Q: An aspartate on a target loop, held by a binder lysine and serine, stands out where this nanobody meets a DUF4252 domain-containing protein from Cytophagales.

The target is: MKKLFPIFLMFWLITLSSFESESVNYEQITFDFFVSDILATDFKNVTSFEFKGKTENSYATLGKFKFCLSPEEKLGTIIESAIKGVKSNEKRIEFKDIEGLKITDFQRSKSDRLFVYPSLHVADNHYVFLLFRNKEQAIKYVFELTPEGDILRSCKLD

The starting binder is: QVQLVESGGGLVQAGGSLRLSCAASRRTSSISAMAWFRQAPGKEREFVAKISWYGGITTYGDSVKGRFTISRDKGKNTVYLQMDSLKPEDTAVYYCAAYTVPVSNSFEPYETYWGQGTQVTVSS

Co-folded model of the target and the binder:
Amino acid sequence: MKKLFPIFLMFWLITLSSFESESVNYEQITFDFFVSDILATDFKNVTSFEFKGKTENSYATLGKFKFCLSPEEKLGTIIESAIKGVKSNEKRIEFKDIEGLKITDFQRSKSDRLFVYPSLHVADNHYVFLLFRNKEQAIKYVFELTPEGDILRSCKLD
Amino acid sequence: QVQLVESGGGLVQAGGSLRLSCAASRRTSSISAMAWFRQAPGKEREFVAKISWYGGITTYGDSVKGRFTISRDKGKNTVYLQMDSLKPEDTAVYYCAAYTVPVSNSFEPYETYWGQGTQVTVSS
Repeated sequence: MKKLFPIFLMFWLITLSSFESESVNYEQITFDFFVSDILATDFKNVTSFEFKGKTENSYATLGKFKFCLSPEEKLGTIIESAIKGVKSNEKRIEFKDIEGLKITDFQRSKSDRLFVYPSLHVADNHYVFLLFRNKEQAIKYVFELTPEGDILRSCKLD
Repeated sequence: QVQLVESGGGLVQAGGSLRLSCAASRRTSSISAMAWFRQAPGKEREFVAKISWYGGITTYGDSVKGRFTISRDKGKNTVYLQMDSLKPEDTAVYYCAAYTVPVSNSFEPYETYWGQGTQVTVSS
């Protein structure tokens, strides 16, 4: 009885550690990149936006887009086909108060809103879409990430 | 454009430790990862360590695994290299690198920026 307990505890601890070290949260990485870098570049005067704190469970609200790779139209077509079948559990996105930026839940206002879509695994890389919208415009982004979570490429979609 | 400033190099005895720092400016480019490379006289530049900026995933060159630790402070835009159990063969100029990803209307690849380097000398 005592000999088995230490063995089970060791296995359980090893399994948890391995699982945590191998997990990459592509949506969280992309959210953090958007907040830290894209807002400063594309939306200098934005000091607040609404975000529900979770990823979307499908691509239904993203809408139509044209991929930004004209010579790589196969990749765009493959990705567009892949998103049609996505059904995903909502994944929590962690964020803290950021100086000069207020992120709140959805309200009845016409404020800027951020949507974070579930990641896609296509070939060796991962793809995350974002939608940032208000009543005047909707800007869509795609980010290509390595398995390790390095952002390789990004673009605004039309 | 990103500007990188390394610091923390110097002379240390074998078995000793040093900590390198590299501060990045956040001008117009978005950092995706930062890395350390080194170059000894007469040799090719060698990969030392890399850290994914937002994910925090680290990768090490075989010659430094278990002795060196890369870390970052996102708030200070700074990457660190803790070097322990230093050997004379670790003597080199250490270069900081930043991989940046522009956000544009085309799917452009990342760009690499380099620091000026900092000398590390490990004596017997």

How do they fit together?

A: All structures and binding changes here are computed predictions, not lab measurements. The aspartate is target D150. The binder's CDR1 and CDR2 loops meet its loop and a helix carrying target I29, F33 and D37, while CDR3 runs along the target strand from L152 to K156. Numbering is sequential along each chain, with no antibody scheme. Each step is compared with the parent sequence, the best design so far.

Q: Would the Y54F+I57V variant hurt the binder's grip on the target?

A: No, it is predicted to improve it. In CDR2, F54 gives up the tyrosine's hydrogen bond to target D37 and contact with S36, but still rests on I29, D32 and F33. Binder S30 now bonds to D37, and binder V103 reaches F33. V57 keeps target E148 and adds F19. Either swap could be responsible, and both enter the parent sequence.

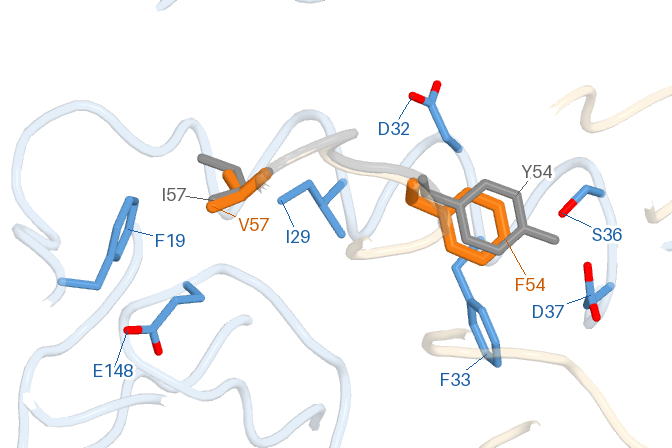
Y54F+I57V near target F19, F33, D37 and E148, with the old binder laid onto the new pose, old side chains gray, new ones orange and target residues blue. In every panel, a dashed line is a polar contact in that particular model; some don't hold up in repeat predictions, and the text doesn't count them.

Q: Good or bad for binding: G55T+P109V?

A: Very bad, by prediction, so both are dropped. In CDR2, T55 presses on target I29, which glycine only grazes. CDR3 position 109 just brushes target L152 and R153 either way. Elsewhere, binder V103 loses target F33 and binder F107 loses target E144, suggesting that CDR3 sits less well.

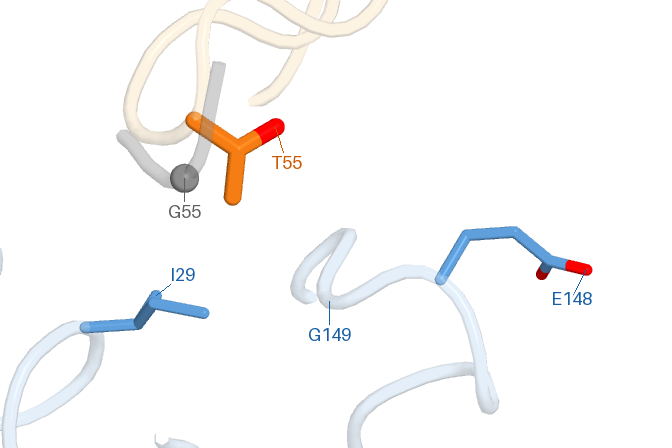
G55T beside target I29, E148 and G149.

Q: Tell me if F54M+E108L compromises binding.

A: Yes, predicted binding is severely compromised, and the parent sequence stays. M54 meets target I29, D32 and F33, as phenylalanine does. In CDR3, L108 keeps faint contact with target L152 and R153 and also skims S154. The contacts don't explain the drop, though losing a rigid ring or a negative charge near R153 might.

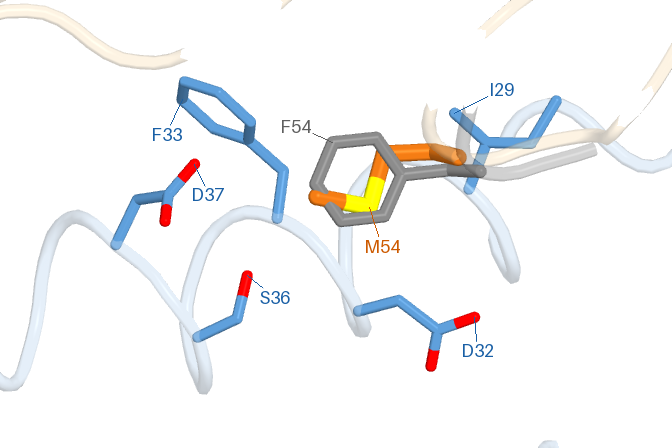
F54M against target I29, D32 and F33.

Q: Is S32L an improvement over the parent sequence?

A: No, it is modelled as a large setback and is discarded. In CDR1, S32 nestles against target I151 and hydrogen-bonds to its backbone. The leucine variant cannot be placed reliably, so its contacts are unknown. Leucine has no hydroxyl for that bond and may be too bulky.

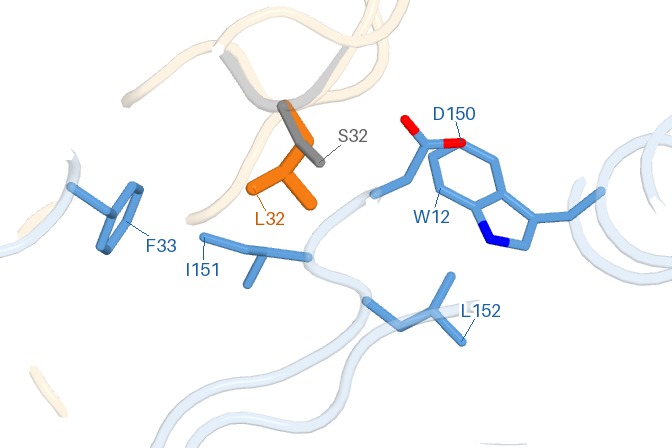
S32L laid onto the earlier design's pose, near target F33, D150 and I151.

Q: Would E111Q hurt the binder's grip?

A: No, binding is expected to hold steady. In CDR3, E111 forms a salt bridge with target K2, whereas Q111 finds no lasting partner. That bridge to the very start of the target chain apparently contributes little. With no gain, E111 stays.

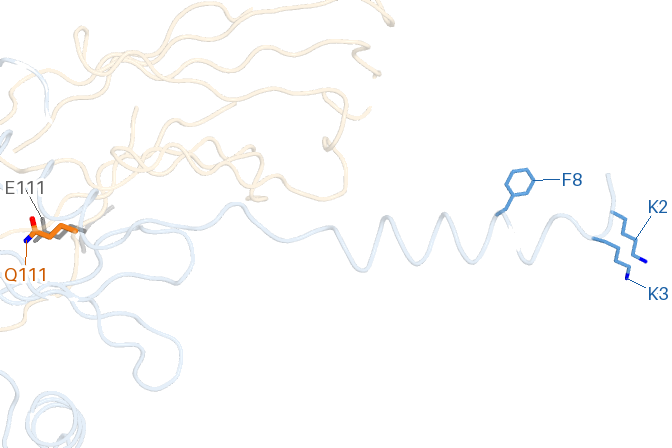
E111Q near target K2, K3 and F8.

Q: Is G55Y+Y110V good or bad for binding?

A: Bad, by a wide predicted margin, and neither is kept. Where G55 grazes target I29, Y55 reaches target L39, A40, G100 and L101 and bonds to the V46 backbone. In CDR3, V110 keeps the backbone bond to target L152 but trades packing against F8 and L152 for F33. The binder shifts: its F107 gains contacts around target L69, while its S30 and S52 lose hydrogen bonds to target D37 and D150. The new contacts seem a poor substitute for the original seating.

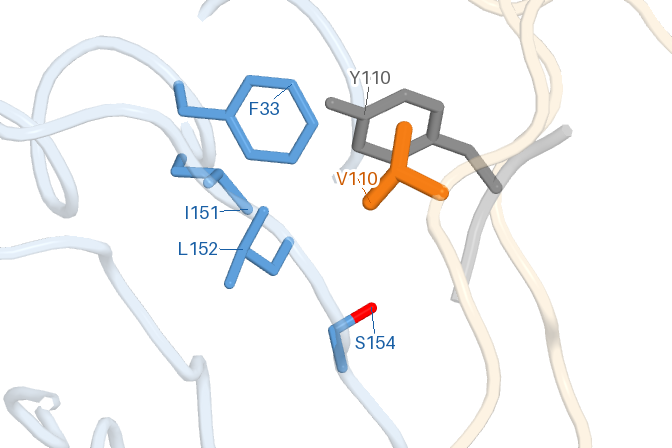
Y110V near target F33, I151, L152 and S154, with the old binder laid onto the new pose.

Q: Does A33K+P109W compromise binding?

A: Yes, heavily in the prediction, so the pair is set aside. In CDR1, A33 hardly reaches target D150, while K33 forms a salt bridge with it. However, binder K50 loses its own bridge there, so the lysines may be competing. W109 leans more firmly than proline on target R153, and binder V103 loses target I38.

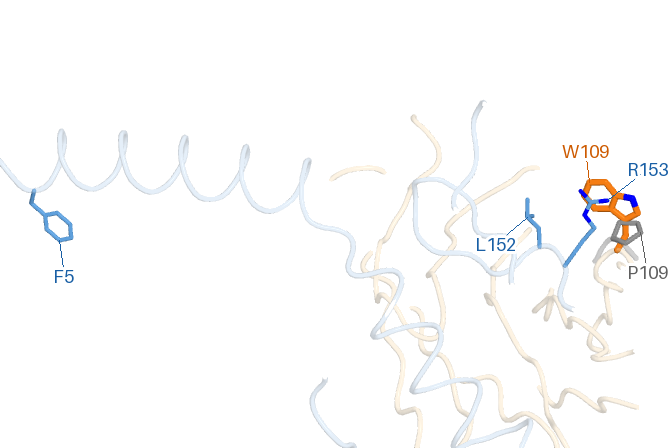
P109W beside target F5, L152 and R153.

Q: Does V57R improve on the parent sequence?

A: No, its predicted binding is on par, and V57 stays. Arginine keeps the contact with target E148 and loses F19. Despite their opposite charges, no salt bridge appears between it and E148.

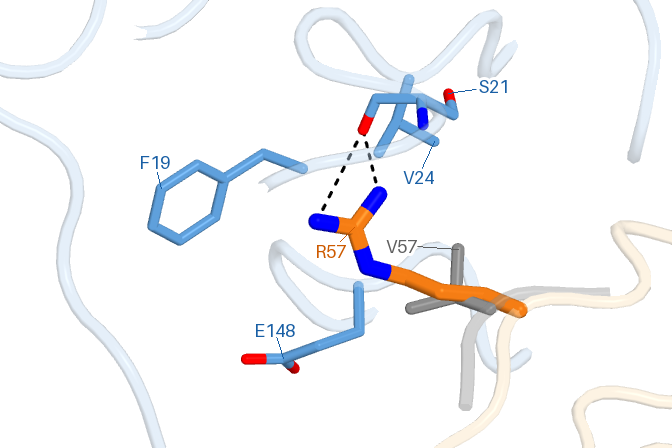
V57R near target F19, S21, V24 and E148.

Q: Would F107W weaken the binder's hold?

A: No, it is predicted to strengthen it. This CDR3 ring lies among target F67, Y127, V142, E144 and R153 through C155. Tryptophan keeps those neighbours and adds target C68 and L75, while binder F54 regains target S36. The larger ring probably fills this partly hydrophobic pocket more completely. W107 joins the parent sequence.

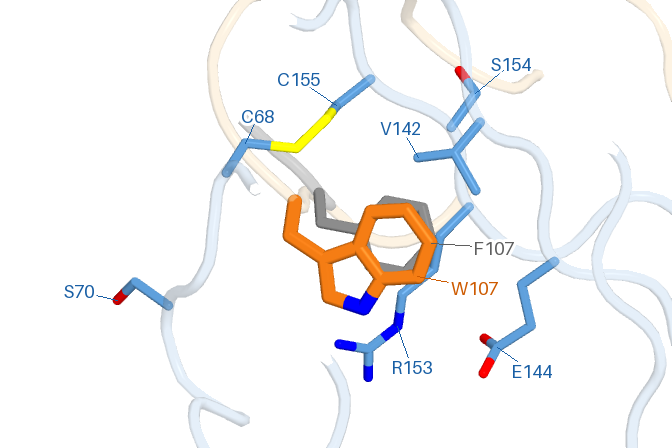
F107W among target C68, V142, E144, R153 and C155.

Q: Good or bad for binding: S30N+G55S?

A: Good, as modelled, and both swaps carry forward. In CDR1, N30 retains a backbone hydrogen bond to target D37 and adds contact with F33. S55 settles against target I29, which glycine only skims, and bonds to the E148 backbone. Binder S29 gains a backbone bond to target D37, although binder F54 loses target S36. Small polar side chains seem to suit these spots, but their contributions can't be separated.

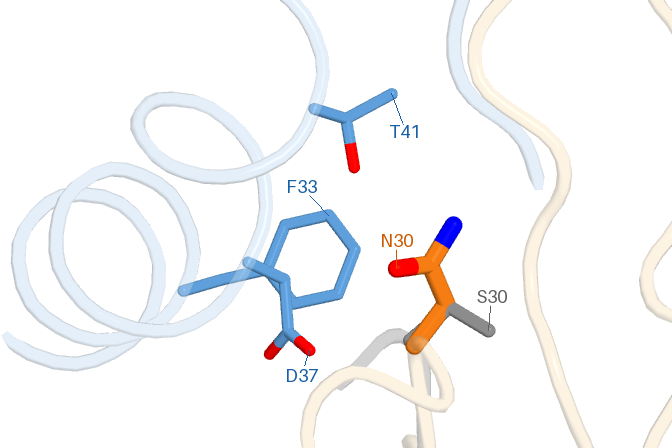
S30N beside target F33, D37 and T41.

Q: Tell me if N105Y+P109N compromises binding.

A: No, predicted binding is intact, though no better, so neither is adopted. In CDR3, Y105 lies against target K156, replacing several glancing contacts. N109 touches target R153 as proline now does. Binder W107 loses a backbone hydrogen bond to R153, so small gains and losses may cancel.

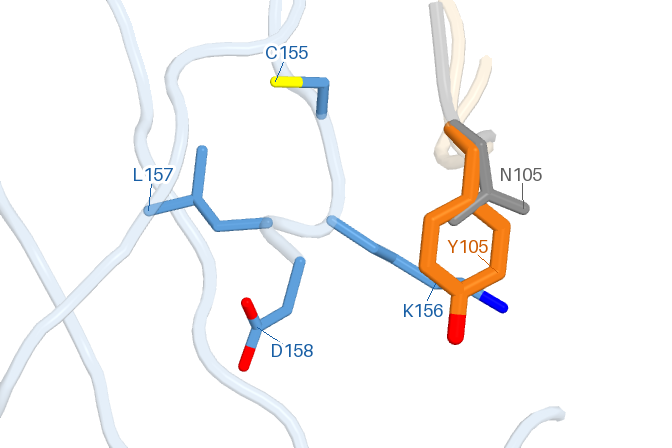
N105Y near target C155, K156, L157 and D158.

Q: Is N30Y an improvement over the parent sequence?

A: No, it is predicted to bind far worse, and N30 stays. Tyrosine still touches target F33 and D37 and adds a hydrogen bond to T41, but the backbone bond to D37 disappears. The binder moves, and its S29 and W107 lose backbone bonds to target D37 and R153. Fitting a large ring against the helix plausibly dislodges both loops.

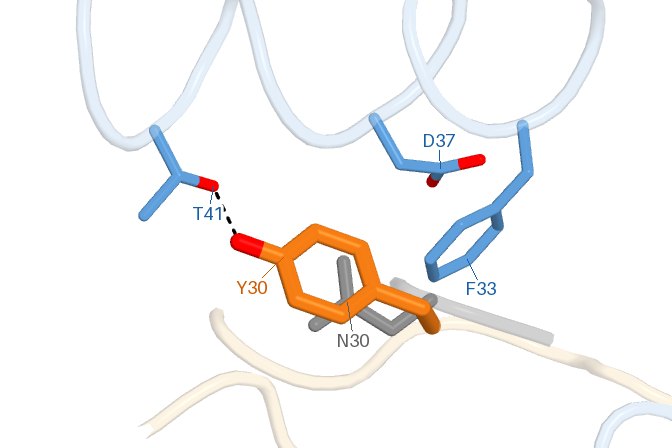
N30Y beside target F33, D37 and T41.

Q: Would E111K loosen the binder's grip?

A: No, computed binding stays about level, and the parent sequence is unchanged. In this background, neither glutamate nor lysine keeps a stable contact with the target. Together with E111Q, this suggests that charge here matters little.

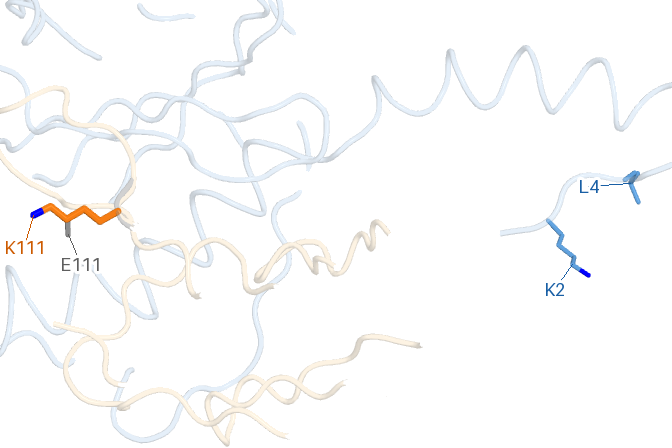
E111K near target K2 and L4.

Q: Is Y99I+Y110H good or bad for binding?

A: Bad, according to the prediction, so both CDR3 swaps are dropped. I99 reaches target F8, where Y99 has no consistent partner. H110 preserves the packing and backbone bond with target L152 and adds L9. The cost may lie elsewhere: binder S29 and W107 lose their backbone bonds to target D37 and R153, and binder V103 leaves target K156.

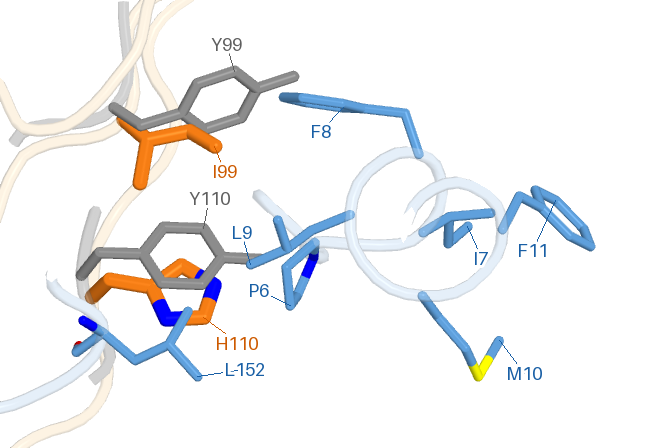
Y99I+Y110H near target F8, L9 and L152.

Q: Does S52H+T112L compromise binding?

A: Yes, modelled binding falls sharply, and neither is kept. In CDR2, H52 bonds to target D150 as serine does, and also presses on it and E148. Binder S55 and V57 lose their hold on E148, and binder S29 loses its bond to target D37. CDR3 position 112 has no settled contact either way, so crowding by histidine is a likely but unproven cause.

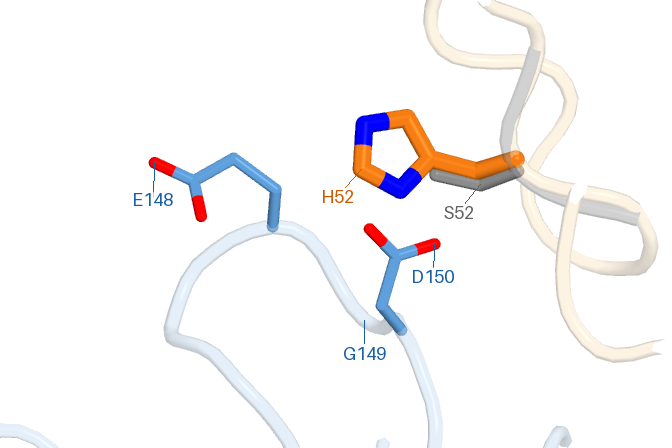
S52H beside target E148, G149 and D150.

Q: Does A33N+T59V improve on the parent sequence?

A: No, it is a major predicted setback and is discarded. N33 sits closer than alanine to target D150, while CDR2 position 59 makes no regular contact before or after. Binder W107 loses its backbone bond to target R153, and binder P109 slips off that residue. The contacts don't show why these swaps disturb CDR3.

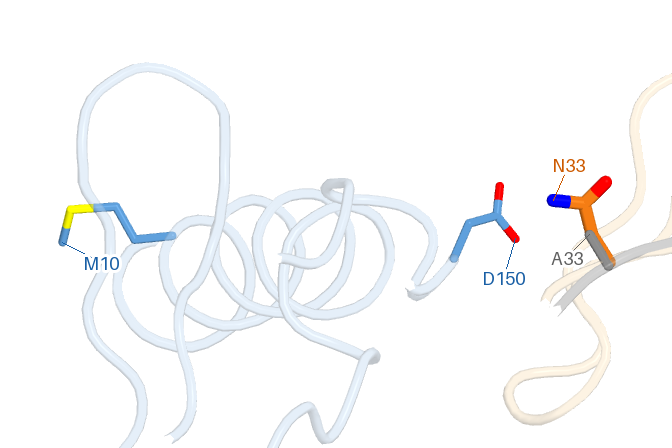
A33N near target M10 and D150.

Q: Would V103I+W107Y hurt the binder's grip?

A: Yes, it is expected to weaken binding, so the parent sequence stands. In CDR3, I103 keeps target F33 but exchanges Y141 and K156 for I38. Y107 touches only target L69, S70 and R153, giving up most of tryptophan's pocket, including F67, Y127 and V142. The emptier pocket is a plausible cause, though I103 may contribute.

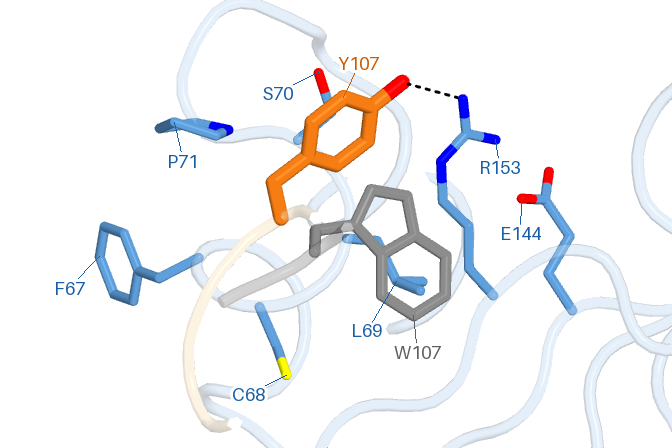
W107Y among target F67, L69, S70, E144 and R153.

Q: Which design comes out best overall?

A: The one carrying S30N+Y54F+G55S+I57V+F107W. It is predicted to bind far better than the start, with a confidently modelled interface.

Its sequence is: QVQLVESGGGLVQAGGSLRLSCAASRRTSNISAMAWFRQAPGKEREFVAKISWFSGVTTYGDSVKGRFTISRDKGKNTVYLQMDSLKPEDTAVYYCAAYTVPVSNSWEPYETYWGQGTQVTVSS

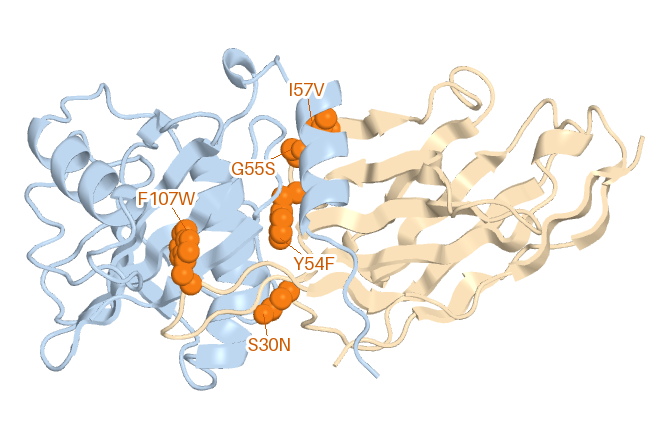
The whole final complex, with the target pale blue, the binder pale orange and side chains that differ from the start as orange spheres.

Q: What does this target want from a binder?

A: The predictions favor a CDR3 whose backbone, at P102, S104 and Y110, hydrogen-bonds along target L152 through K156, with compact hydrophobic V101 and V103 alongside. They favor tryptophan at binder 107 in the pocket lined by target F67, Y127 and V142, the only gain traced to a single swap.

Against the target helix, they favor aromatic F54 and modestly sized polar residues at binder 30 and 55. Around target E148 through I151, they favor small hydrogen-bonding serines at binder 32 and 52, with V57 beside them and binder K50 supplying the salt bridge to target D150.

They disfavor bulk at binder 30 and 32. Designs with larger residues at 33 or 52, threonine or tyrosine at 55, or a replacement for Y110 also fare poorly, although that evidence comes from paired swaps. Changing charge at binder 57 or 111 brings no predicted gain. Overall, extra contacts tend to help predicted binding when the binder keeps its seating and its backbone hydrogen bonds.